# Fitting a nanobody to an L,D-transpeptidase

A surface that mixes aromatic rings with charged side chains poses an awkward chemical problem. A binder has to cover the rings closely while giving nearby polar groups either a partner or access to water. This site, on an L,D-transpeptidase from Gammaproteobacteria, offers tyrosine, histidine and phenylalanine on strands, alongside loops carrying lysine and glutamate.

Target sequence: MKKTLSVLVKMSLFLSASSLAIPLDAAQSKHPKHHKSSVSASIPAEGRKVFIFNPRSLNWSIYGANGKLVRSGKAVGGKGYCPDVKRACRTPVGAYAIYHKEGPHFISSKYPLPRGGASMPWAMFFYKGFAIHGSNEMPGHHASHGCIRVYPNDARWMSGTLPVGTKVVVKSY

Starting nanobody: DVQLQASGGGSVQAGGSLRLSCVASQNIFNFDAMGWYRQVPGSQRERVALIIWDYPYYAGSVEGRFTISRDNAKNSIYLQMNNLKPEDSAVYYCRAYSRRSYWGQGTQVTVSS

Modelled complex:
């Protein structure tokens, strides 16, 4: 048999992005409107764009291929437990890449159970059924089934900015 | 090095059924998504059905008539096509997604009225 590149995106310690320096002037994370001050101005260059979700500070940040910060904003991820599926539904920690993107009118075929119908505008799938997508439901705590929610304006901009292959890092909780 | 082999095409009268198969050269559990596309000469490939991990999605023109499924034990996905119409005639391709996407060879579906 020919060597099969079975490249599963591993939720592993291989993620050097988890060691990103956070500026000392980081905002106190209780109720910030934006987490720009808690976000490092640069990371080691990756040669591709990098999206970072920090579930502790409820933010995203995007770095160019050169490692310089482009933009950041609020993000909400999966909650600790989802009663409807009776299991943990945290956004899995790890390093991934966007493998598929959808447009402004994409609708989940599963959630809400049992028939789906939840709006997922600009979904950018990065691991199994997990995606970054727009949402108007952006509470101050994790609330999804595991997808990374961002504001709809941010999702639209990301969809035009982040190609398939963009690195996606989910930092530790 | 990922190979996808699509099969099951053929000729059928309108209203009939066909079942397409796509066999992968590796364990399909390793893909994040798989799907079916179709193409008529002179047009771009259009998405017909996609299974993102466990969740199916369909083009509006086939919803309710086509069903995508996967069988991990056989390293295969399927497209069950019911109530076929002449406008379903096309070459059908399977696709798999991981860090990149992979395409299979086409299988011809011809629906006569």
């Amino acid at each position: 048999m020919k060597k099969t590149l079975s490249v599963l995106v591993k939720m592993s310690l291989f993620l050097s992005a988890s060691s990103l320096a956070i500026p000392l002037d980081a905002a106190q994370s209780k109720h910030p409107k934006h987490h720009k001050s808690s976000v490092s101005a640069s990371i080691p260059a990756e040669g591709r764009k990098v999206f970072i979700f920090n579930p502790r500070s409820l933010n995203w940040s995007i770095y160019g291929a050169n490692g310089k910060l482009v933009r950041s904003g609020k993000a909400v991820g999966g909650k600790g437990y989802c009663p409807d599926v009776k299991r943990a539904c945290r956004t899995p920690v790890g390093a991934y890449a966007i493998y598929h993107k959808e447009g402004p009118h994409f609708i989940s075929s599963k959630y809400p159970l049992p028939r789906g119908g939840a709006s997922m505008p600009w979904a950018m799938f990065f691991y199994k059924g997990f995606a970054i997508h727009g949402s108007n439901e952006m509470p101050g705590h994790h609330a999804s089934h595991g997808c990374i929610r961002v504001y709809p304006n941010d999702a639209r901009w990301m969809s035009g900015t982040l190609p398939v292959g963009t690195k996606v890092v989910v930092k530790s909780y | 090095d990922v190979q996808l082999q699509a099969s099951g095409g053929g000729s059928v009268q309108a209203g009939g059924s066909l079942r397409l198969s796509c066999v992968a050269s590796q364990n399909i559990f390793n893909f994040d998504a798989m799907g079916w596309y179709r193409q008529v000469p002179g047009s771009q490939r259009e998405r017909v059905a996609l299974i993102i991990w466990d969740y199916p999605y369909y083009a509006g023109s086939v919803e309710g008539r086509f069903t995508i499924s996967r069988d991990n034990a056989k390293n295969s996905i399927y497209l069950q096509m019911n109530n076929l119409k002449p406008e379903d005639s096309a070459v059908y391709y399977c696709r798999a997604y991981s860090r990149r996407s992979y395409w299979g060879q086409g299988t011809q579906v011809t629906v006569s009225s």

All complexes here are computer models, and the binding outcomes are predictions rather than measurements. Numbering is sequential along each chain and follows no antibody scheme.

Initially, the binder's CDR2 supplies much of the interface. Its L50, I52 and W53 rest against target H100, F125 and K128, respectively, while its Y55, P56 and Y57 engage the target loop spanning F106 to K110. Binder D32 in CDR1 and Y97 in CDR3 both meet target Y99. From the framework, R47 hydrogen-bonds to target H100 and forms a salt bridge with target E102.

Each step mutates the best design so far, called the incumbent.

## Step 1: D32Y

With D32Y, predicted binding drops. The binder's aspartate lies against target Y99 and K128 and hydrogen-bonds to the K128 backbone. Tyrosine instead bonds to target H100 and the Y99 backbone, and the pose shifts.

Binder W53 and Y55 gain contacts, but R47 loses its hydrogen bond to target H100, L50 leaves that histidine, and Y57 loses its bond to the target S109 backbone. Accommodating the large ring seems to cost more than it returns, and D32 stays.

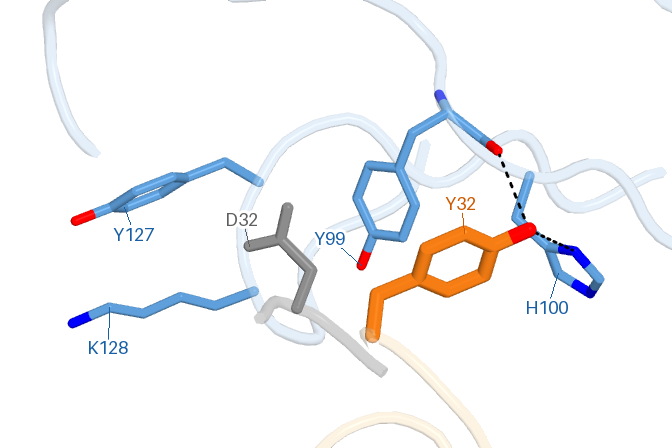
D32Y, with the old side chain gray, the new one orange, and target Y99, H100, Y127 and K128 blue. Dashes in these pictures mark polar contacts in a single prediction; some don't hold up in repeat predictions, and the text doesn't count them.

## Step 2: Y97N

The computed change in binding for Y97N is a large decrease. This CDR3 tyrosine spans target Y99 and H100, whereas asparagine reaches only Y99. Binder R47 also loses its hydrogen bond to H100. The broad ring probably both covers the target's aromatics and steadies neighboring contacts, and it remains in the incumbent.

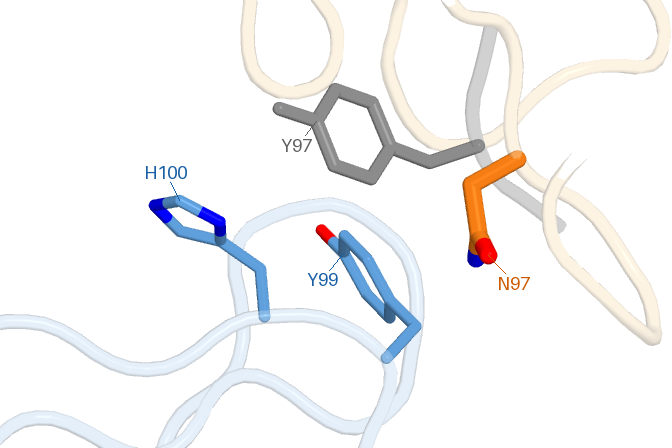
Y97N beside target Y99 and H100.

## Step 3: Q26N and I52W

With Q26N and I52W, the modeled association deteriorates sharply. Binder Q26 in CDR1 has no consistent target partner, while I52 sits against target F125. The variant cannot be placed reliably, so its contacts are unknown. Tryptophan may be too bulky here, but the pair does not isolate its effect. Neither mutation is kept.

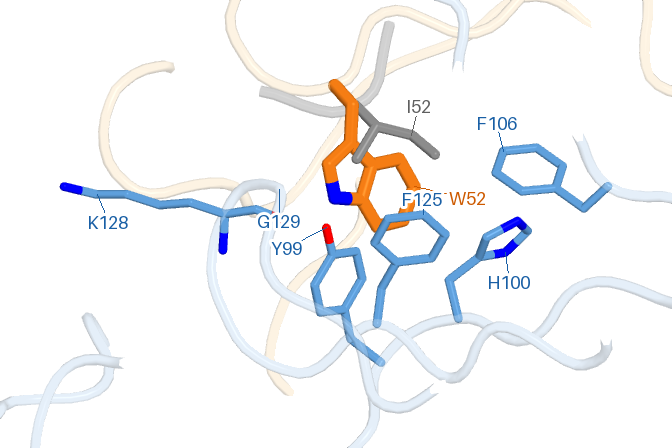
I52W overlaid on the incumbent's pose, near target Y99, H100, F106 and F125.

## Step 4: Y55F

The Y55F variant and the incumbent are predicted to bind about equally. Removing the hydroxyl removes a hydrogen bond to target K110, but the ring still leans on that lysine. The bond apparently adds little, perhaps because water can substitute for it. The incumbent keeps Y55.

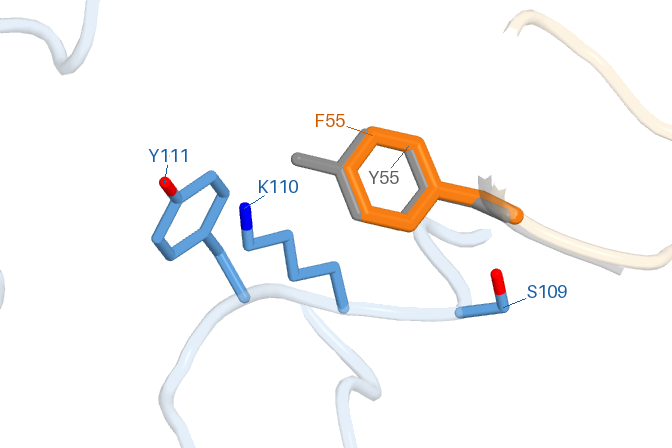
Y55F next to target S109, K110 and Y111.

## Step 5: Y55F and P56R

The predicted outcome of Y55F with P56R is a large loss of target engagement. In the incumbent, Y55 contacts target K110 and the P56 backbone hydrogen-bonds to target S109. The variant has no dependable pose and is discarded.

Since Y55F alone is neutral, suspicion falls on P56R. Proline restricts the backbone and may hold it in position for that bond, which a flexible arginine would do less well.

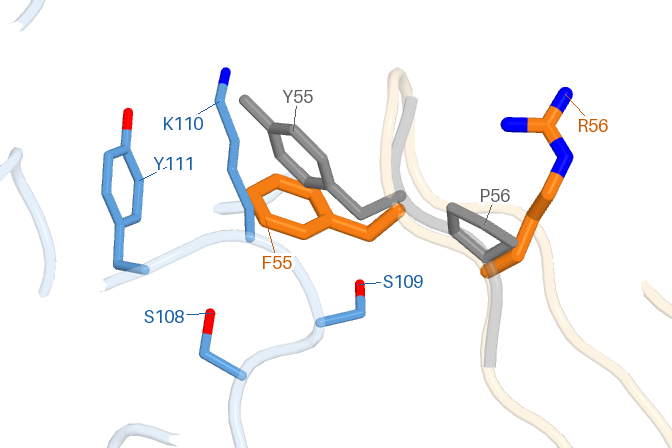
Y55F and P56R along target S108, S109, K110 and Y111.

## Step 6: Y57K

Given Y57K, predicted binding falls steeply. Binder Y57 lies across target F106, S108 and S109 and hydrogen-bonds to the S109 backbone. With lysine, the model finds no convincing arrangement. A narrow, charged chain is probably a poor substitute for a ring against phenylalanine, and Y57 stays.

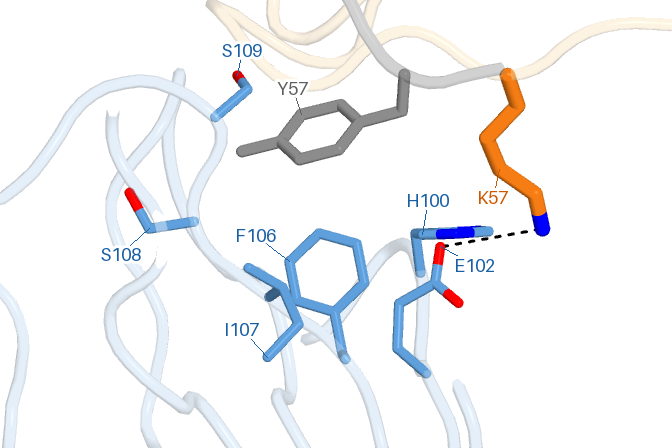
Y57K among target H100, E102, F106, S108 and S109.

## Step 7: D32Y and I52H

For D32Y with I52H, the computed change is a large decrease in binding. The original residues touch target Y99 and K128, and target F125, respectively, but their replacements cannot be located with confidence. The result is worse than D32Y alone, suggesting that polar histidine adds a penalty where isoleucine meets a hydrophobic ring. Both mutations are dropped.

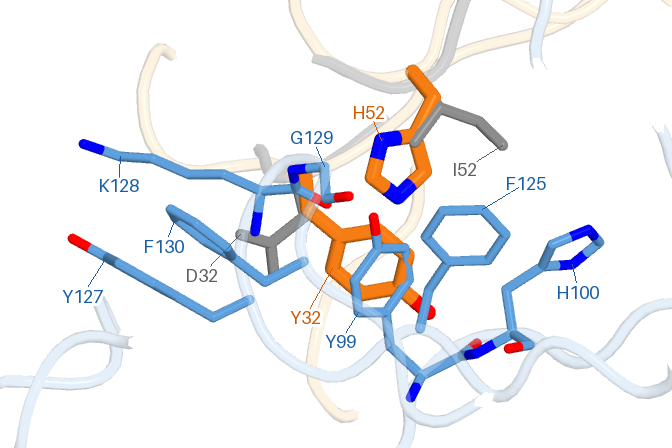
D32Y and I52H superimposed on the incumbent's pose, with target Y99, H100, F125 and K128.

## Step 8: I52V and Y57L

With I52V and Y57L, the modeled association weakens. The pose shifts, with binder V52 touching target Y99 and H100 as well as F125. Binder L57 meets target H100 and F106 but lacks tyrosine's hold on S108 and S109.

Elsewhere, the gains include a salt bridge from binder D54 to target K110. However, binder Y55 stops resting on that lysine, and target H100 loses its L50 contact and R47 hydrogen bond. Staying hydrophobic appears insufficient, though neither mutation can be blamed individually. The incumbent stands.

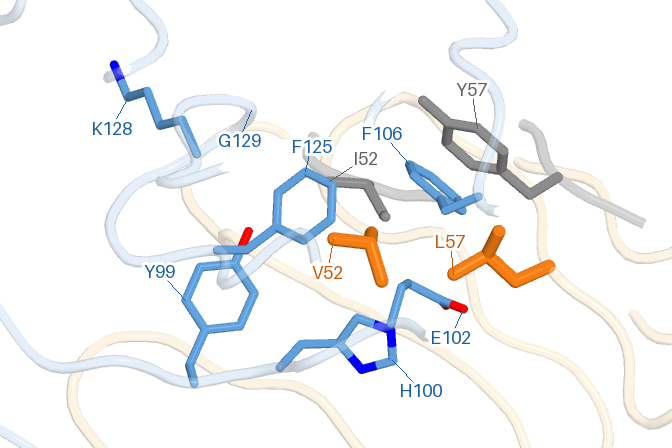
I52V and Y57L facing target Y99, H100, F106 and F125.

## Step 9: D32N

Against the incumbent, the D32N variant is predicted to bind more tightly. Asparagine preserves the contacts with target Y99 and K128, including the backbone hydrogen bond, and adds one with target Y127. It is nearly the same size as aspartate, and its neutral amide may be easier to bury beside aromatic rings. D32N is carried forward.

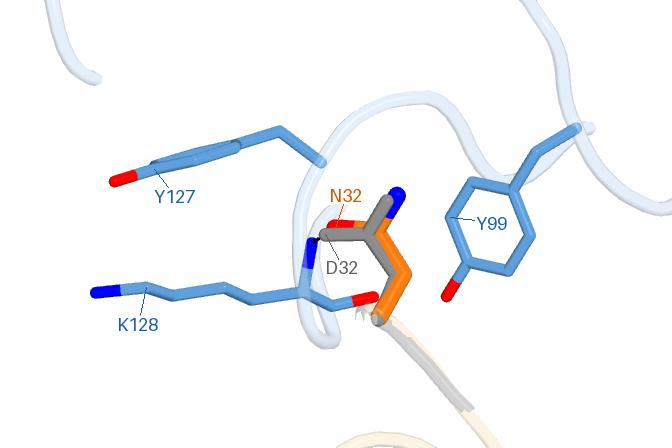
D32N beside target Y99, Y127 and K128.

## Step 10: L50I

The expected outcome of L50I is essentially no change in engagement. Both isomers rest against target H100, suggesting that this contact tolerates a different branch point. The incumbent retains L50.

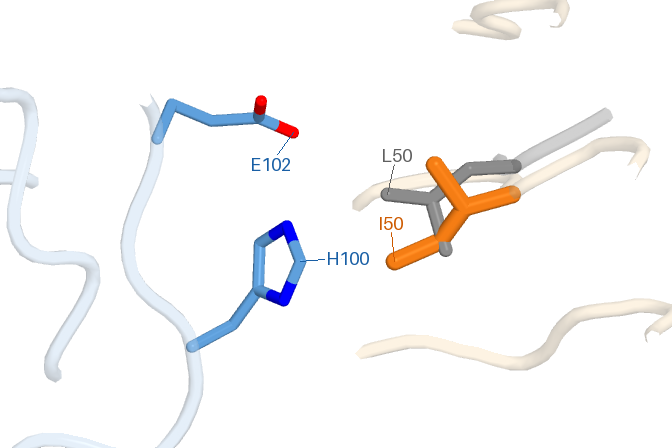
L50I near target H100 and E102.

## Step 11: P56V and Y97S

Predicted binding drops sharply with P56V and Y97S. The pair replaces both the proline whose backbone bonds to target S109 and the ring covering target Y99 and H100. No trustworthy pose emerges. Added flexibility and lost aromatic surface could each contribute, and neither mutation is adopted.

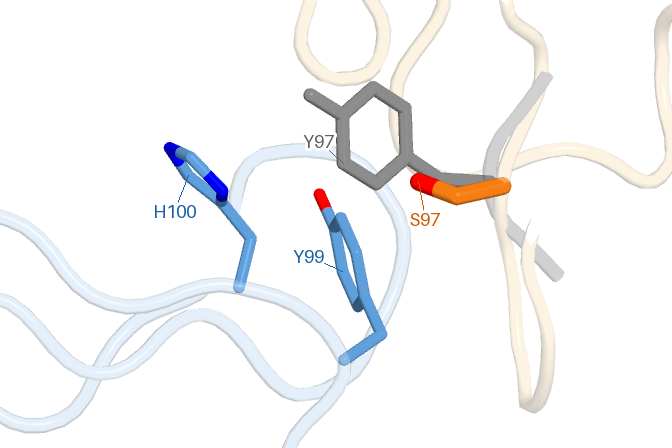
Y97S placed on the incumbent's pose, beside target Y99 and H100.

## Step 12: I52T and P56S

The computed binding change for I52T with P56S is a large decrease. Small polar residues replace the binder's partners for target F125 and S109, leaving the complex too uncertain to read. Poorer hydrophobic contact and a looser backbone are plausible causes that this pair cannot separate. The incumbent is unchanged.

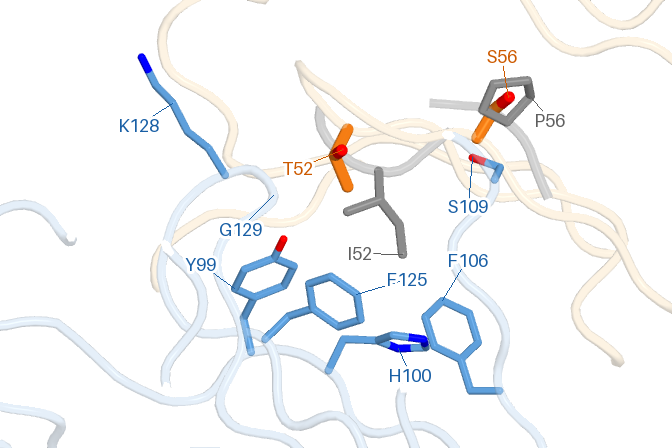
I52T and P56S with target F106, S109, F125 and neighboring residues.

## Step 13: Y55M

With Y55M, the modeled association improves. Methionine gives up tyrosine's hydrogen bond to target K110 but stays against that lysine and also reaches target G129. Binder D54 gains a salt bridge to K110, while binder Y57 loses a hydrogen bond to target S109.

A flexible, nonpolar chain may fit along the lysine while leaving its charged tip available to D54. Because Y55F is neutral, removing the hydroxyl is unlikely to be the whole explanation. Y55M joins D32N in the incumbent.

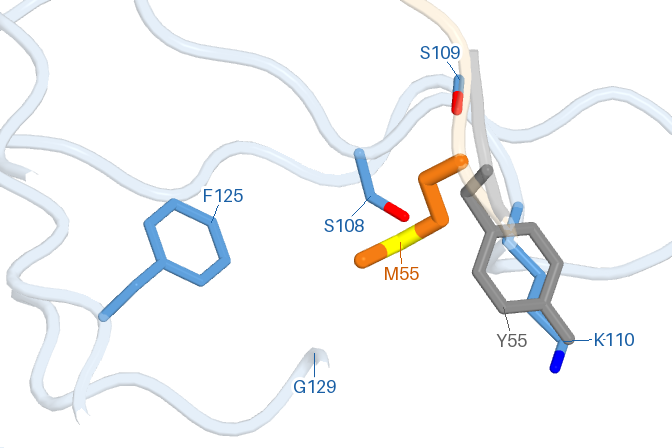
Y55M among target S109, K110, F125 and G129.

## Step 14: F29D and S98T

The variant carrying F29D and S98T is predicted to bind more tightly than the incumbent. Binder F29 in CDR1 only grazes target K128, and D29 has no persistent contact. In CDR3, serine and threonine alike just brush target Y99. These contacts do not explain the gain, and neither mutation can take sole credit. Both are carried forward.

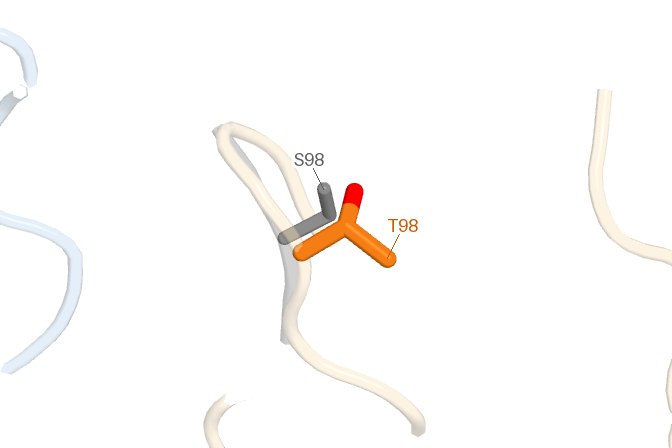
S98T, with no target residue close enough to be drawn.

## Step 15: N32L and D54E

For N32L with D54E, the predicted outcome is a large loss of engagement. Binder N32 hydrogen-bonds to the target K128 backbone, and D54 pairs with target K110. The variant's placement is unresolved. Leucine's side chain cannot form hydrogen bonds, and glutamate holds its charge farther out, so either could be responsible. Neither is kept.

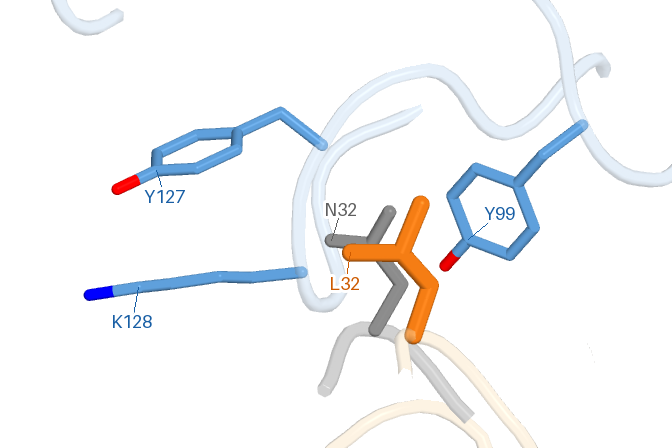
N32L next to target Y99, Y127 and K128.

## Step 16: W53S

Given W53S, predicted binding drops. Tryptophan lies against target K128, whereas serine only skims K128 and G129. A new contact between binder A33 and target Y99 does not make up the difference. The indole probably provides useful cover for the lysine's hydrocarbon stem, and W53 stays.

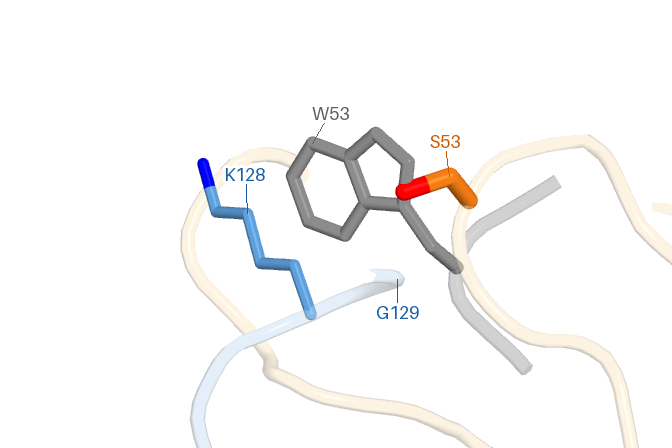
W53S beside target K128 and G129.

## The final design: F29D, D32N, Y55M and S98T

The best design overall is the incumbent from step 14. It is predicted to bind far better than the starting nanobody, and its interface is modeled with confidence.

Final sequence: DVQLQASGGGSVQAGGSLRLSCVASQNIDNFNAMGWYRQVPGSQRERVALIIWDMPYYAGSVEGRFTISRDNAKNSIYLQMNNLKPEDSAVYYCRAYTRRSYWGQGTQVTVSS

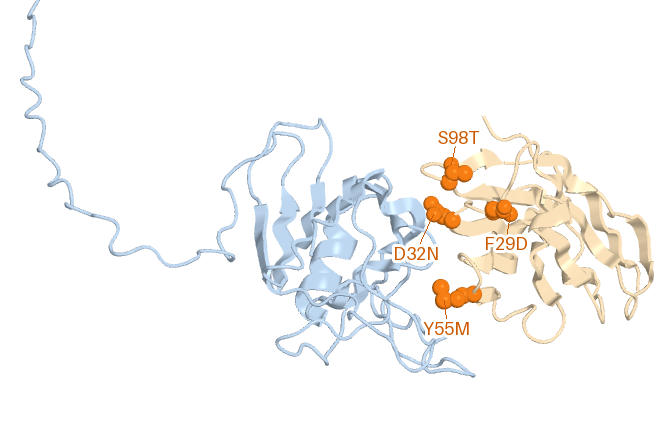
The final complex, with the target pale blue, the binder pale orange, and the side chains changed by F29D, D32N, Y55M and S98T as orange spheres.

## What this target wants

The predictions favor aromatic and hydrophobic cover for the target's rings: binder Y57 against F106, Y97 against Y99, I52 against F125, and leucine or isoleucine at position 50 against H100. The target's lysines appear to suit nonpolar neighbors too, with binder W53 along K128 and M55 along K110, whose charge pairs with binder D54.

Among polar contacts, the models favor a compact, neutral asparagine at binder position 32, bonded to the target K128 backbone. The final complex also has hydrogen bonds from the binder's P56 backbone to target S109, and from binder Y57 to that serine's backbone. Binder R47 engages target H100 and E102. Binder R99 contacts target Y96 and the A95 backbone, though it sits near the like charge of target R48. Neither binder arginine is tested by mutation.

The predictions argue against tyrosine at binder position 32, lysine at 57, and small polar replacements for W53 or Y97. Every variant that alters I52 or P56 also fares worse, so preserving both is the favored choice, although that evidence comes entirely from paired mutations.